# Fitting a helical minibinder to a ubiquitin-like domain

A lone histidine, able both to hydrogen-bond and to offer a flat ring, sits among the valines and isoleucines of one face of our target, a ubiquitin-like domain-containing protein from Bilateria.

Target sequence: QINLKLILVSGKTKEFLFYPSDCVGVITQHVYENWPSGWSDEVLPPRNILRLIYQGRFLHGNVTLGALHLHPGSTTVMHLVMREQLPEPNYQGLV

Starting binder, 68 residues: SDLKEKIRPLFEKFKKLRKSGGSDSSADEAFEQIFEALQEVLKEAFEDEEAMERYFTQFLDKAFEKDD

This is the structural model for those sequences.
């Protein structure tokens, strides 16, 4: 099994175990359904979509952990973000 | 404008690191350092974690947009 350490933008972390055959879509759904109690400060509106970031890239839902050549028995860090599929984001002045 | 000035160097570092194509553990550490610095900037600029999350996602969307 592969140990994923997921990090939120807040800095909170949680580790999950998955199989190499698990794809990103299965992983994000599992995390959504098993939301850690320590993460309860964060609101999960029904429209949010969980995405995984690995090595500075968003992972597509069909990508498996095996396709990323991750090592069983070692811990791999990924960032978990909530991304709405709404019109263009409205935020202050980036770029 | 203060947020923009703090974010710009992180954005440039992120894009450079992605272009270098590092996939080893040292590249992972470099990405984590950028994300940690970004999280600190966002924590100071926003009190709401949802706003931080949206900005963080927009940062990544811009970094990925069409160029890479």
């Amino acid at each position: 099994q592969i140990n994923l350490k997921l990090i939120l933008v807040s800095g909170k972390t949680k580790e999950f175990l998955f199989y190499p055959s698990d794809c990103v879509g299965v992983i994000t759904q599992h995390v959504y359904e098993n939301w850690p109690s320590g993460w309860s400060d964060e609101v999960l509106p029904p429209r949010n979509i969980l995405r995984l970031i690995y090595q500075g890239r968003f992972l597509h839902g069909n990508v498996t952990l095996g396709a990323l050549h991750l090592h069983p028995g070692s811990t791999t860090v990924m960032h978990l973000v909530m991304r709405e599929q709404l019109p263009e984001p409205n935020y202050q002045g980036l770029v | 404008s203060d947020l923009k000035e703090k974010i710009r160097p992180l954005f440039e570092k992120f894009k450079k690191l992605r272009k270098s194509g590092g996939s080893d553990s040292s590249a992972d550490e470099a990405f984590e350092q950028i994300f940690e610095a970004l999280q600190e900037v966002l924590k100071e600029a926003f009190e709401d974690e949802e706003a931080m999350e949206r900005y963080f996602t927009q940062f990544l969307d811009k970094a990925f947009e069409k160029d890479d």

All structures and binding effects here come from computational prediction, not from measurement. Each variant is built on, and compared with, the best design so far, called the incumbent, and mutations are always in the binder. The starting design cannot be placed on the target with any confidence.

## The binder's helices and tail

In this model, K4I in helix 1 with F35Y in helix 2 appears to leave the binder worse at binding the target. One mutation removes a charge and the other adds a hydroxyl to a ring. Neither design has a reliable pose, so contacts cannot tell us why.

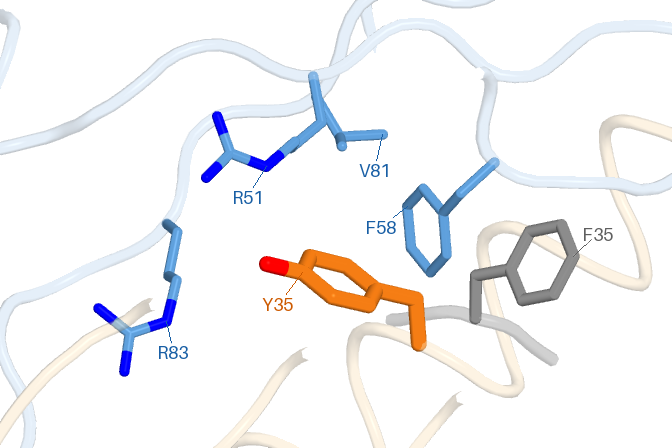
F35Y, with the old binder laid onto the new pose, near target Arg51, Phe58, Val81 and Arg83; close-ups show the old side chain gray, the new one orange and target residues blue. Each close-up shows one of several predicted models, with close polar atoms joined by dashes; a bond that most other predictions lack is treated as absent in the text.

Honestly, the E49D/D61N mutant looks like a step backward in predicted binding. It shortens one acid in helix 3 and neutralizes another, and the placement stays uncertain.

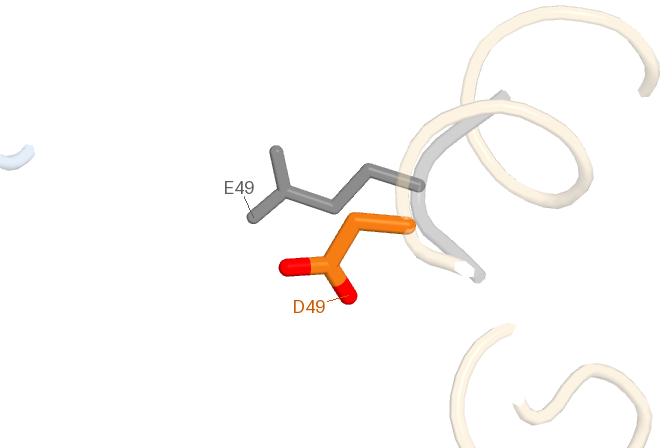
E49D, with the old binder laid onto the new pose and no target residue close enough to draw.

The computed effect of E32S with F64Y on binding is negative. Helix 2 trades an acid for a small polar group and the tail's ring gains a hydroxyl, but no credible complex emerges.

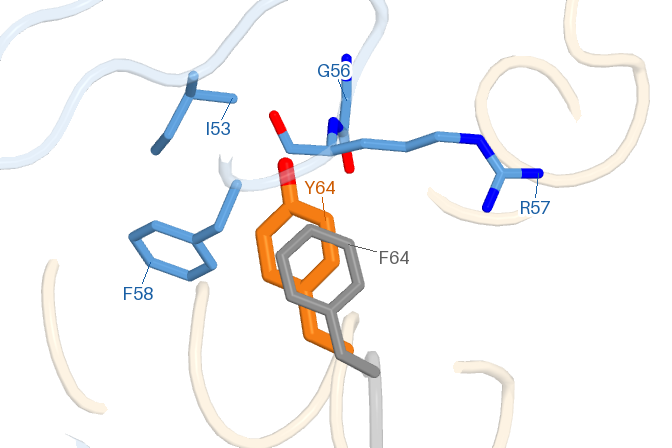
F64Y beside target Ile53, Gly56, Arg57 and Phe58.

Incorporating L3S, M52I and T57V is predicted to reduce affinity. Helix 1 loses a hydrophobic side chain, while helix 3 receives branched, nonpolar ones. With the pose unresolved, we cannot separate their effects.

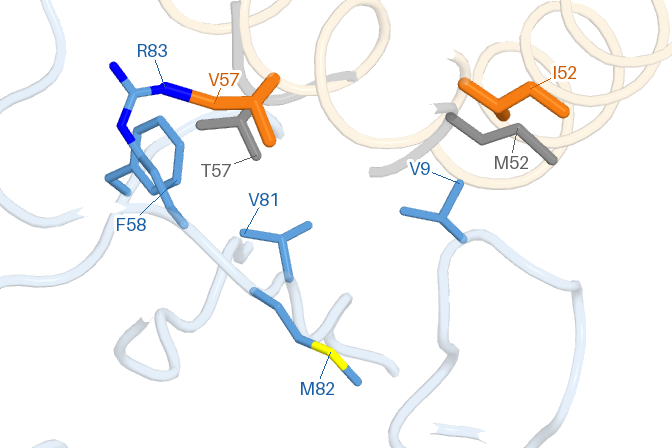
T57V and M52I near target Val9, Phe58, Val81, Met82 and Arg83.

Carrying L3Y in helix 1 and F59K in helix 3, the binder forms a modelled interaction weaker than the incumbent's. Replacing a phenylalanine with a charge might disturb the binder's own core, though without a trustworthy pose that is only a guess.

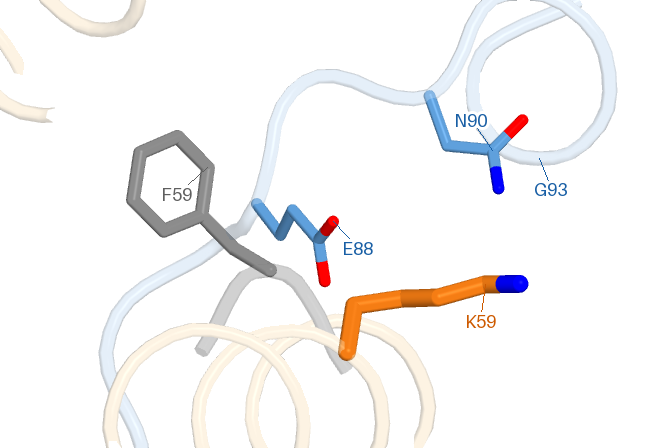
F59K, with the old binder laid onto the new pose, near target Glu88, Asn90 and Gly93.

In this model, E53W with Q58L appears to weaken binding. Both make helix 3 greasier, yet the added hydrophobic bulk does not settle the binder in place.

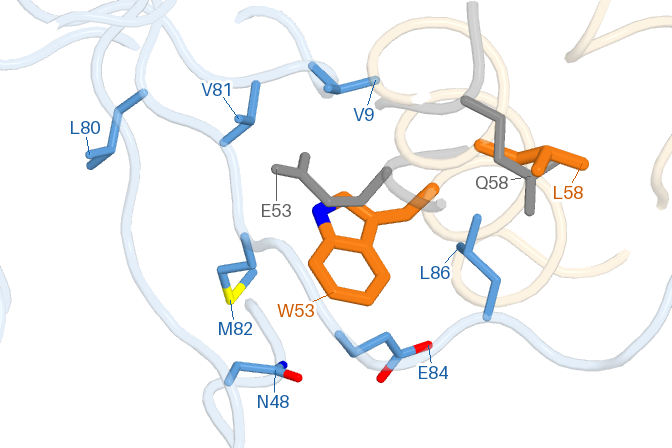
E53W and Q58L near target Val9, Val81, Met82, Glu84 and Leu86.

The K4E/E32V mutant looks like a setback in the prediction. It reverses a charge in helix 1 and removes one from helix 2, again leaving no dependable contacts to interpret.

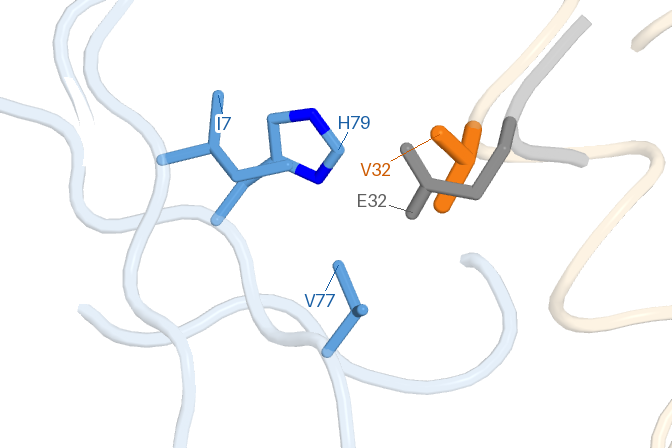
E32V beside target Ile7, Val77 and His79.

The predicted effect of R54A with Q58M on binding is negative. Helix 3 gives up polar side chains for nonpolar ones, and its position remains in doubt. The starting design is still the incumbent.

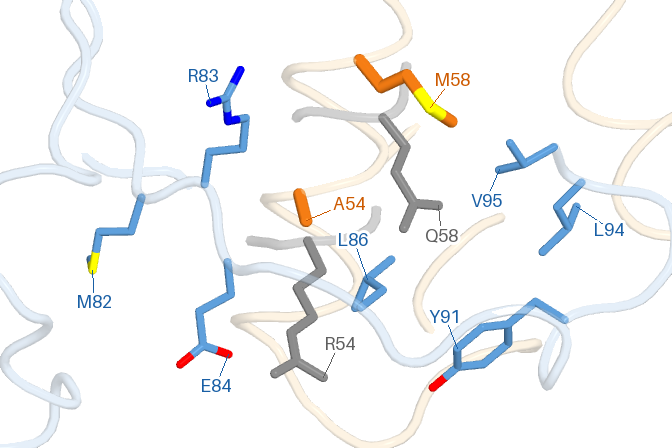
Q58M and R54A near target Met82, Arg83, Glu84 and Leu86.

## Helix 3 and the target's strands

Incorporating T57V and L60V is expected to boost affinity greatly. The binder now has a convincing pose: its Val57 rests against target Val81 and Arg83, and its Val60 against target Ile53 and Phe58. Swapping threonine's hydroxyl for a methyl and shortening the leucine plausibly lets helix 3 sit snugly on this hydrophobic patch. Recall that T57V also appeared in a losing variant, so it is no guarantee of success, and L60V is never tested alone. Both mutations are carried forward.

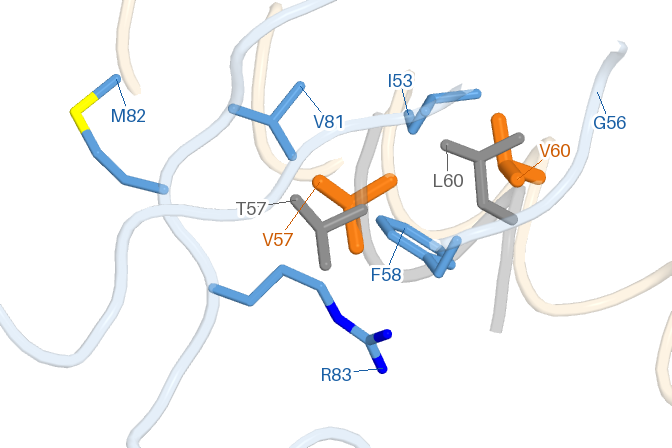
T57V and L60V with target Ile53, Phe58, Val81 and Arg83.

Carrying E49T and K66L, the binder forms a stronger predicted interaction than the incumbent does. Binder Glu49 lay against target Ser10, close to the like charge of target Glu42; the threonine only grazes target Val9 and Glu42. Relief of that repulsion is a reasonable explanation, although E49T is not isolated. Tail position 66 makes no lasting contact before or after, and binder Phe64 loses touch with target Arg57. This pair joins the incumbent.

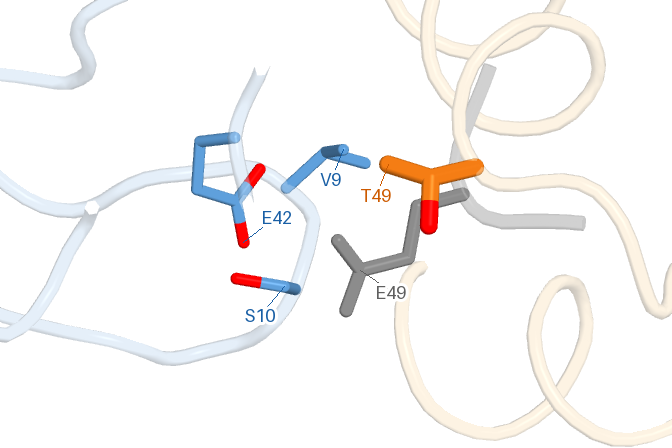
E49T near target Val9, Ser10 and Glu42.

## Helix 2 and its neighbors around Val9 and His79

In this model, D24N with E32D appears to leave the binder worse at binding. Loop position 24 just brushes target Gln55 either way. In helix 2, however, binder Glu32 leaned on target Val77, which the shorter aspartate scarcely reaches. Since the charge there is unchanged, reach may be what matters.

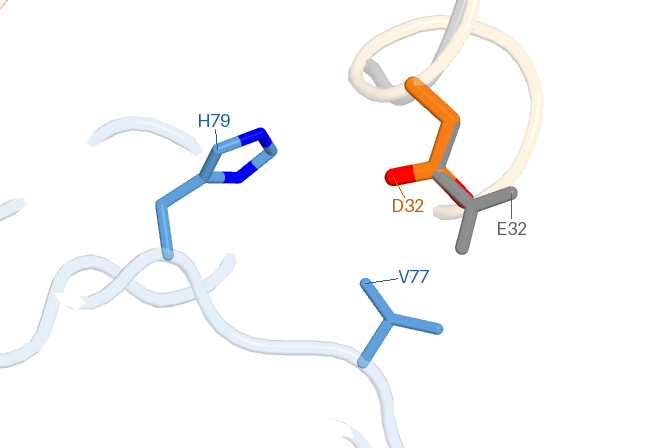
E32D beside target Val77 and His79.

Honestly, the E32A/F56L mutant looks like a large step backward in predicted binding. The pose becomes unreliable. In the incumbent, binder Glu32 meets target Val77, while binder Phe56 in helix 3 nestles among target Val9, Ile53, His79 and Val81. Shrinking both probably removes too much contact surface, but we cannot apportion the loss.

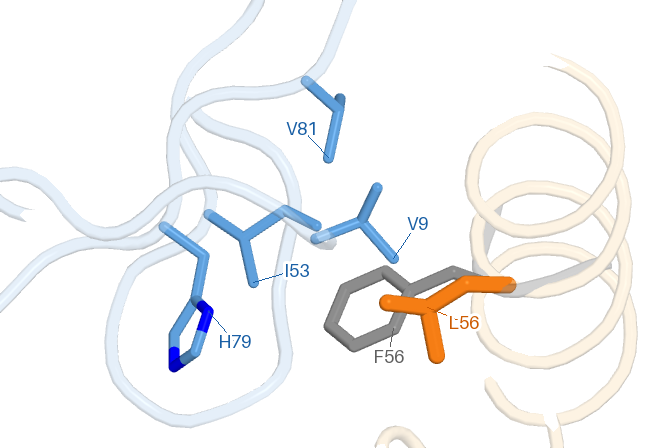
F56L, with the variant laid onto the earlier design's pose, among target Val9, Ile53, His79 and Val81.

The computed effect of E32S, E53F and V57R on binding is strongly negative. Again the binder cannot be placed reliably. Besides shortening position 32, this variant replaces binder Glu53, which hydrogen-bonded to the backbone of target Met82, with a ring that cannot do so. It also puts a long cation where binder Val57 met target Phe58 and Val81, near target Arg83. Any of these could be costly.

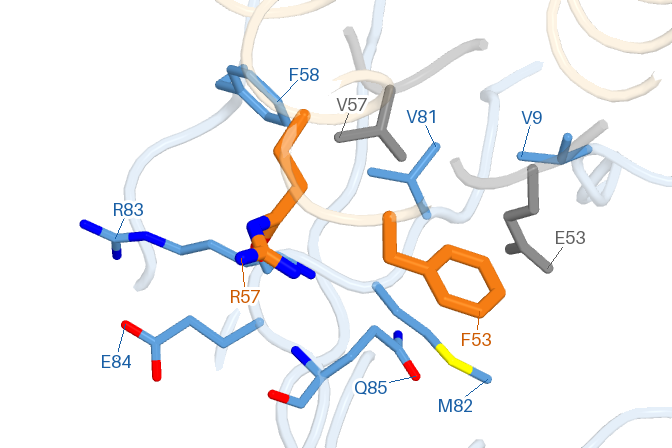
V57R and E53F near target Val9, Phe58, Val81, Met82 and Arg83.

Incorporating G22H, Q39Y and E53T is predicted to reduce affinity sharply. The binder shifts on the target. Its Gln39 hydrogen-bonded to the backbone of target Leu8 and Val9; the tyrosine keeps contact with Val9 but instead touches and hydrogen-bonds to target His79. Binder Thr53 loses the bond to target Met82, and loop residue His22 lacks the glycine's faint contacts with target Gln55 and Arg57. The new hydrogen bond apparently cannot offset these changes.

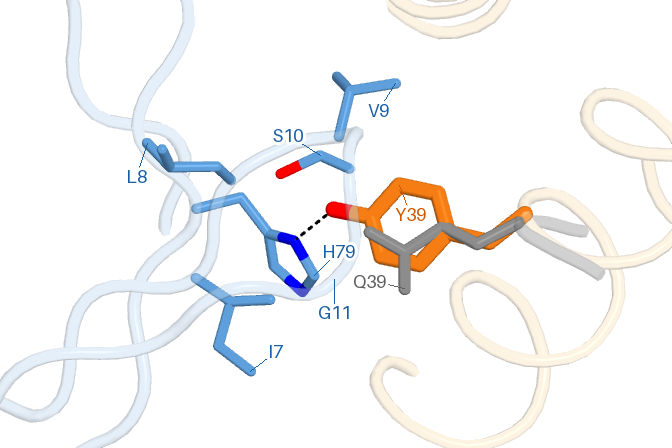
Q39Y near target Leu8, Val9 and His79.

Carrying D28S, Q39M and E53N, the binder forms a modelled interaction stronger than the incumbent's. Binder Ser28 keeps the aspartate's hydrogen bond to target Gln55. Binder Met39 gives up the glutamine's backbone bonds and lies against target Val9 and His79, a surface that should suit a flexible, nonpolar chain. Binder Asn53 loses the glutamate's packing against target Val9 and Val81, but still touches target Met82 and bonds to its backbone.

Notice that two acids are gone while their hydrogen-bonding roles survive, which may lower the cost of shedding water at the interface. No single mutation can claim the gain, and all three are carried forward.

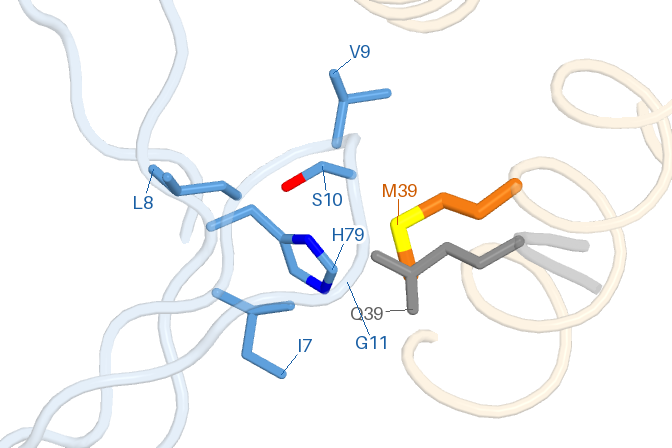
Q39M near target Leu8, Val9 and His79.

## The Gln55–Arg57 loop and the adjoining strands

In this model, F14T, R18W and E65W together appear to weaken binding. In helix 1, binder Phe14 covered target Gly56, whereas the threonine makes no steady contact. Binder Trp18 keeps the arginine's hydrogen bonds to target Gly56 and Arg57 and removes a like-charge pairing with the latter, but no longer packs against Gly56. Tail position 65 stays clear of the target.

Farther off, binder Glu32 and Met39 lose their respective hydrogen bond and packing with target His79, and binder Phe35 leaves target Ile53. Uncovering the target's glycine may loosen the fit more widely.

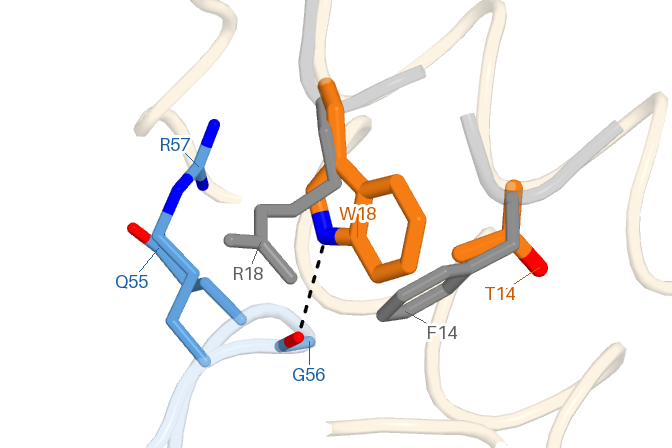
R18W and F14T beside target Gln55, Gly56 and Arg57.

The F31L/M52A/F56L mutant looks like a step down in predicted binding. Binder Leu31 retains target Gln55 but loses the phenylalanine's contact with Gly56, while binder Ala52 still meets target Val9, as the methionine did. Binder Leu56 only skims target Val9 and Val81, missing Ile53 and His79.

Elsewhere, binder Lys4 picks up target Gly93, but binder Arg18 and Ser23 lose hydrogen bonds to target Gly56 and Gln55, and binder Val60 leaves target Ile53. Both variants containing F56L fare worse, which suggests, without isolating it, that the ring matters.

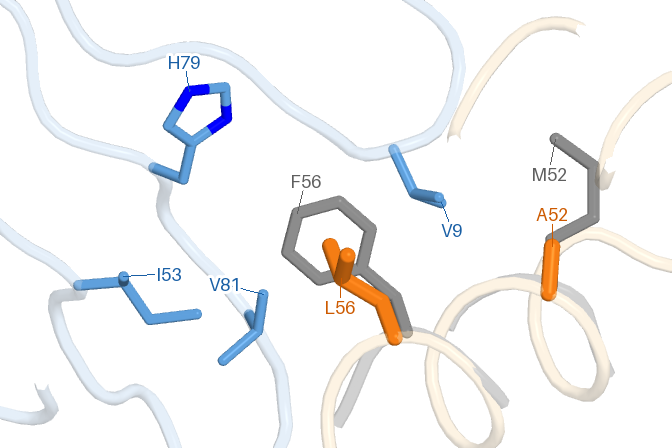
F56L and M52A with target Val9, Ile53, His79 and Val81.

The predicted effect of S23T with F35L on binding is roughly neutral. Loop position 23 hydrogen-bonds to target Gln55 through its backbone, so the side-chain swap preserves that link. Binder Leu35 keeps target His79 but gives up the phenylalanine's contacts with Ile53 and Gly56, and binder Met39 slips off His79. The contacts do not explain why these losses cost so little. The incumbent stays.

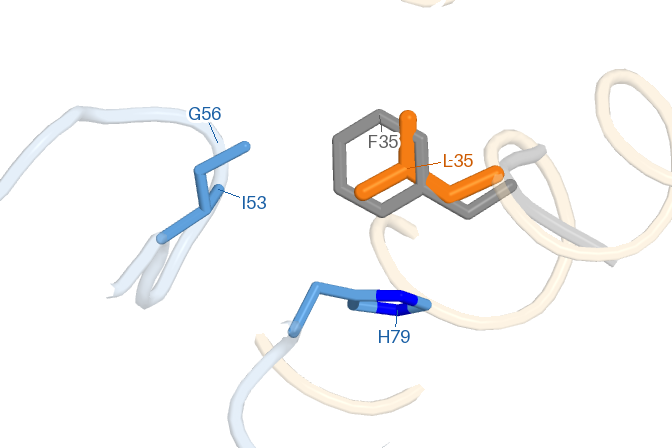
F35L near target Ile53, Gly56 and His79.

## What this target wants

The best design overall carries D28S, Q39M, E49T, E53N, T57V, L60V and K66L. It has a confidently modelled interface and is predicted to bind far better than the start.

Final binder: SDLKEKIRPLFEKFKKLRKSGGSDSSASEAFEQIFEALMEVLKEAFEDTEAMNRYFVQFVDKAFELDD

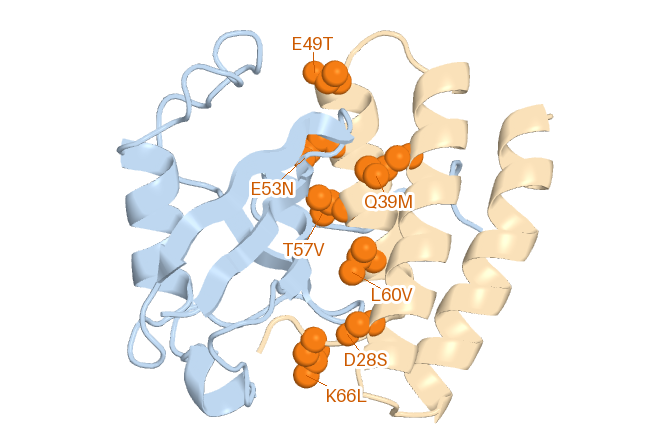
The whole final complex, with the target pale blue, the binder pale orange and side chains that differ from the start as orange spheres.

Most mutations were tested in combination, so these preferences are inferences. The predictions favor a hydrophobic center: an aromatic ring at binder position 56 among target Val9, Ile53, His79 and Val81, with compact valines at 57 and 60 around target Phe58. They also favor a flexible methionine at binder position 39 over target Val9 and His79, and phenylalanines at 14 and 31 covering target Gly56. Binder position 35 appears to accept either phenylalanine or leucine.

Around that center, the predictions favor polar groups with the right reach. Binder Glu32 extends to target Val77 and His79, Asn53 to the backbone of target Met82, and Ser28 to target Gln55. Binder Arg18 and the backbone of Ser23 hold the target's Gln55–Arg57 loop, while binder Asp61 forms a salt bridge with target Arg83.

The modelled outcomes argue against an acid at binder position 49 near target Glu42, a shorter side chain at 32, a smaller one at 56, a bulky charge at 57, and a replacement at 53 that loses the bond to the target's backbone.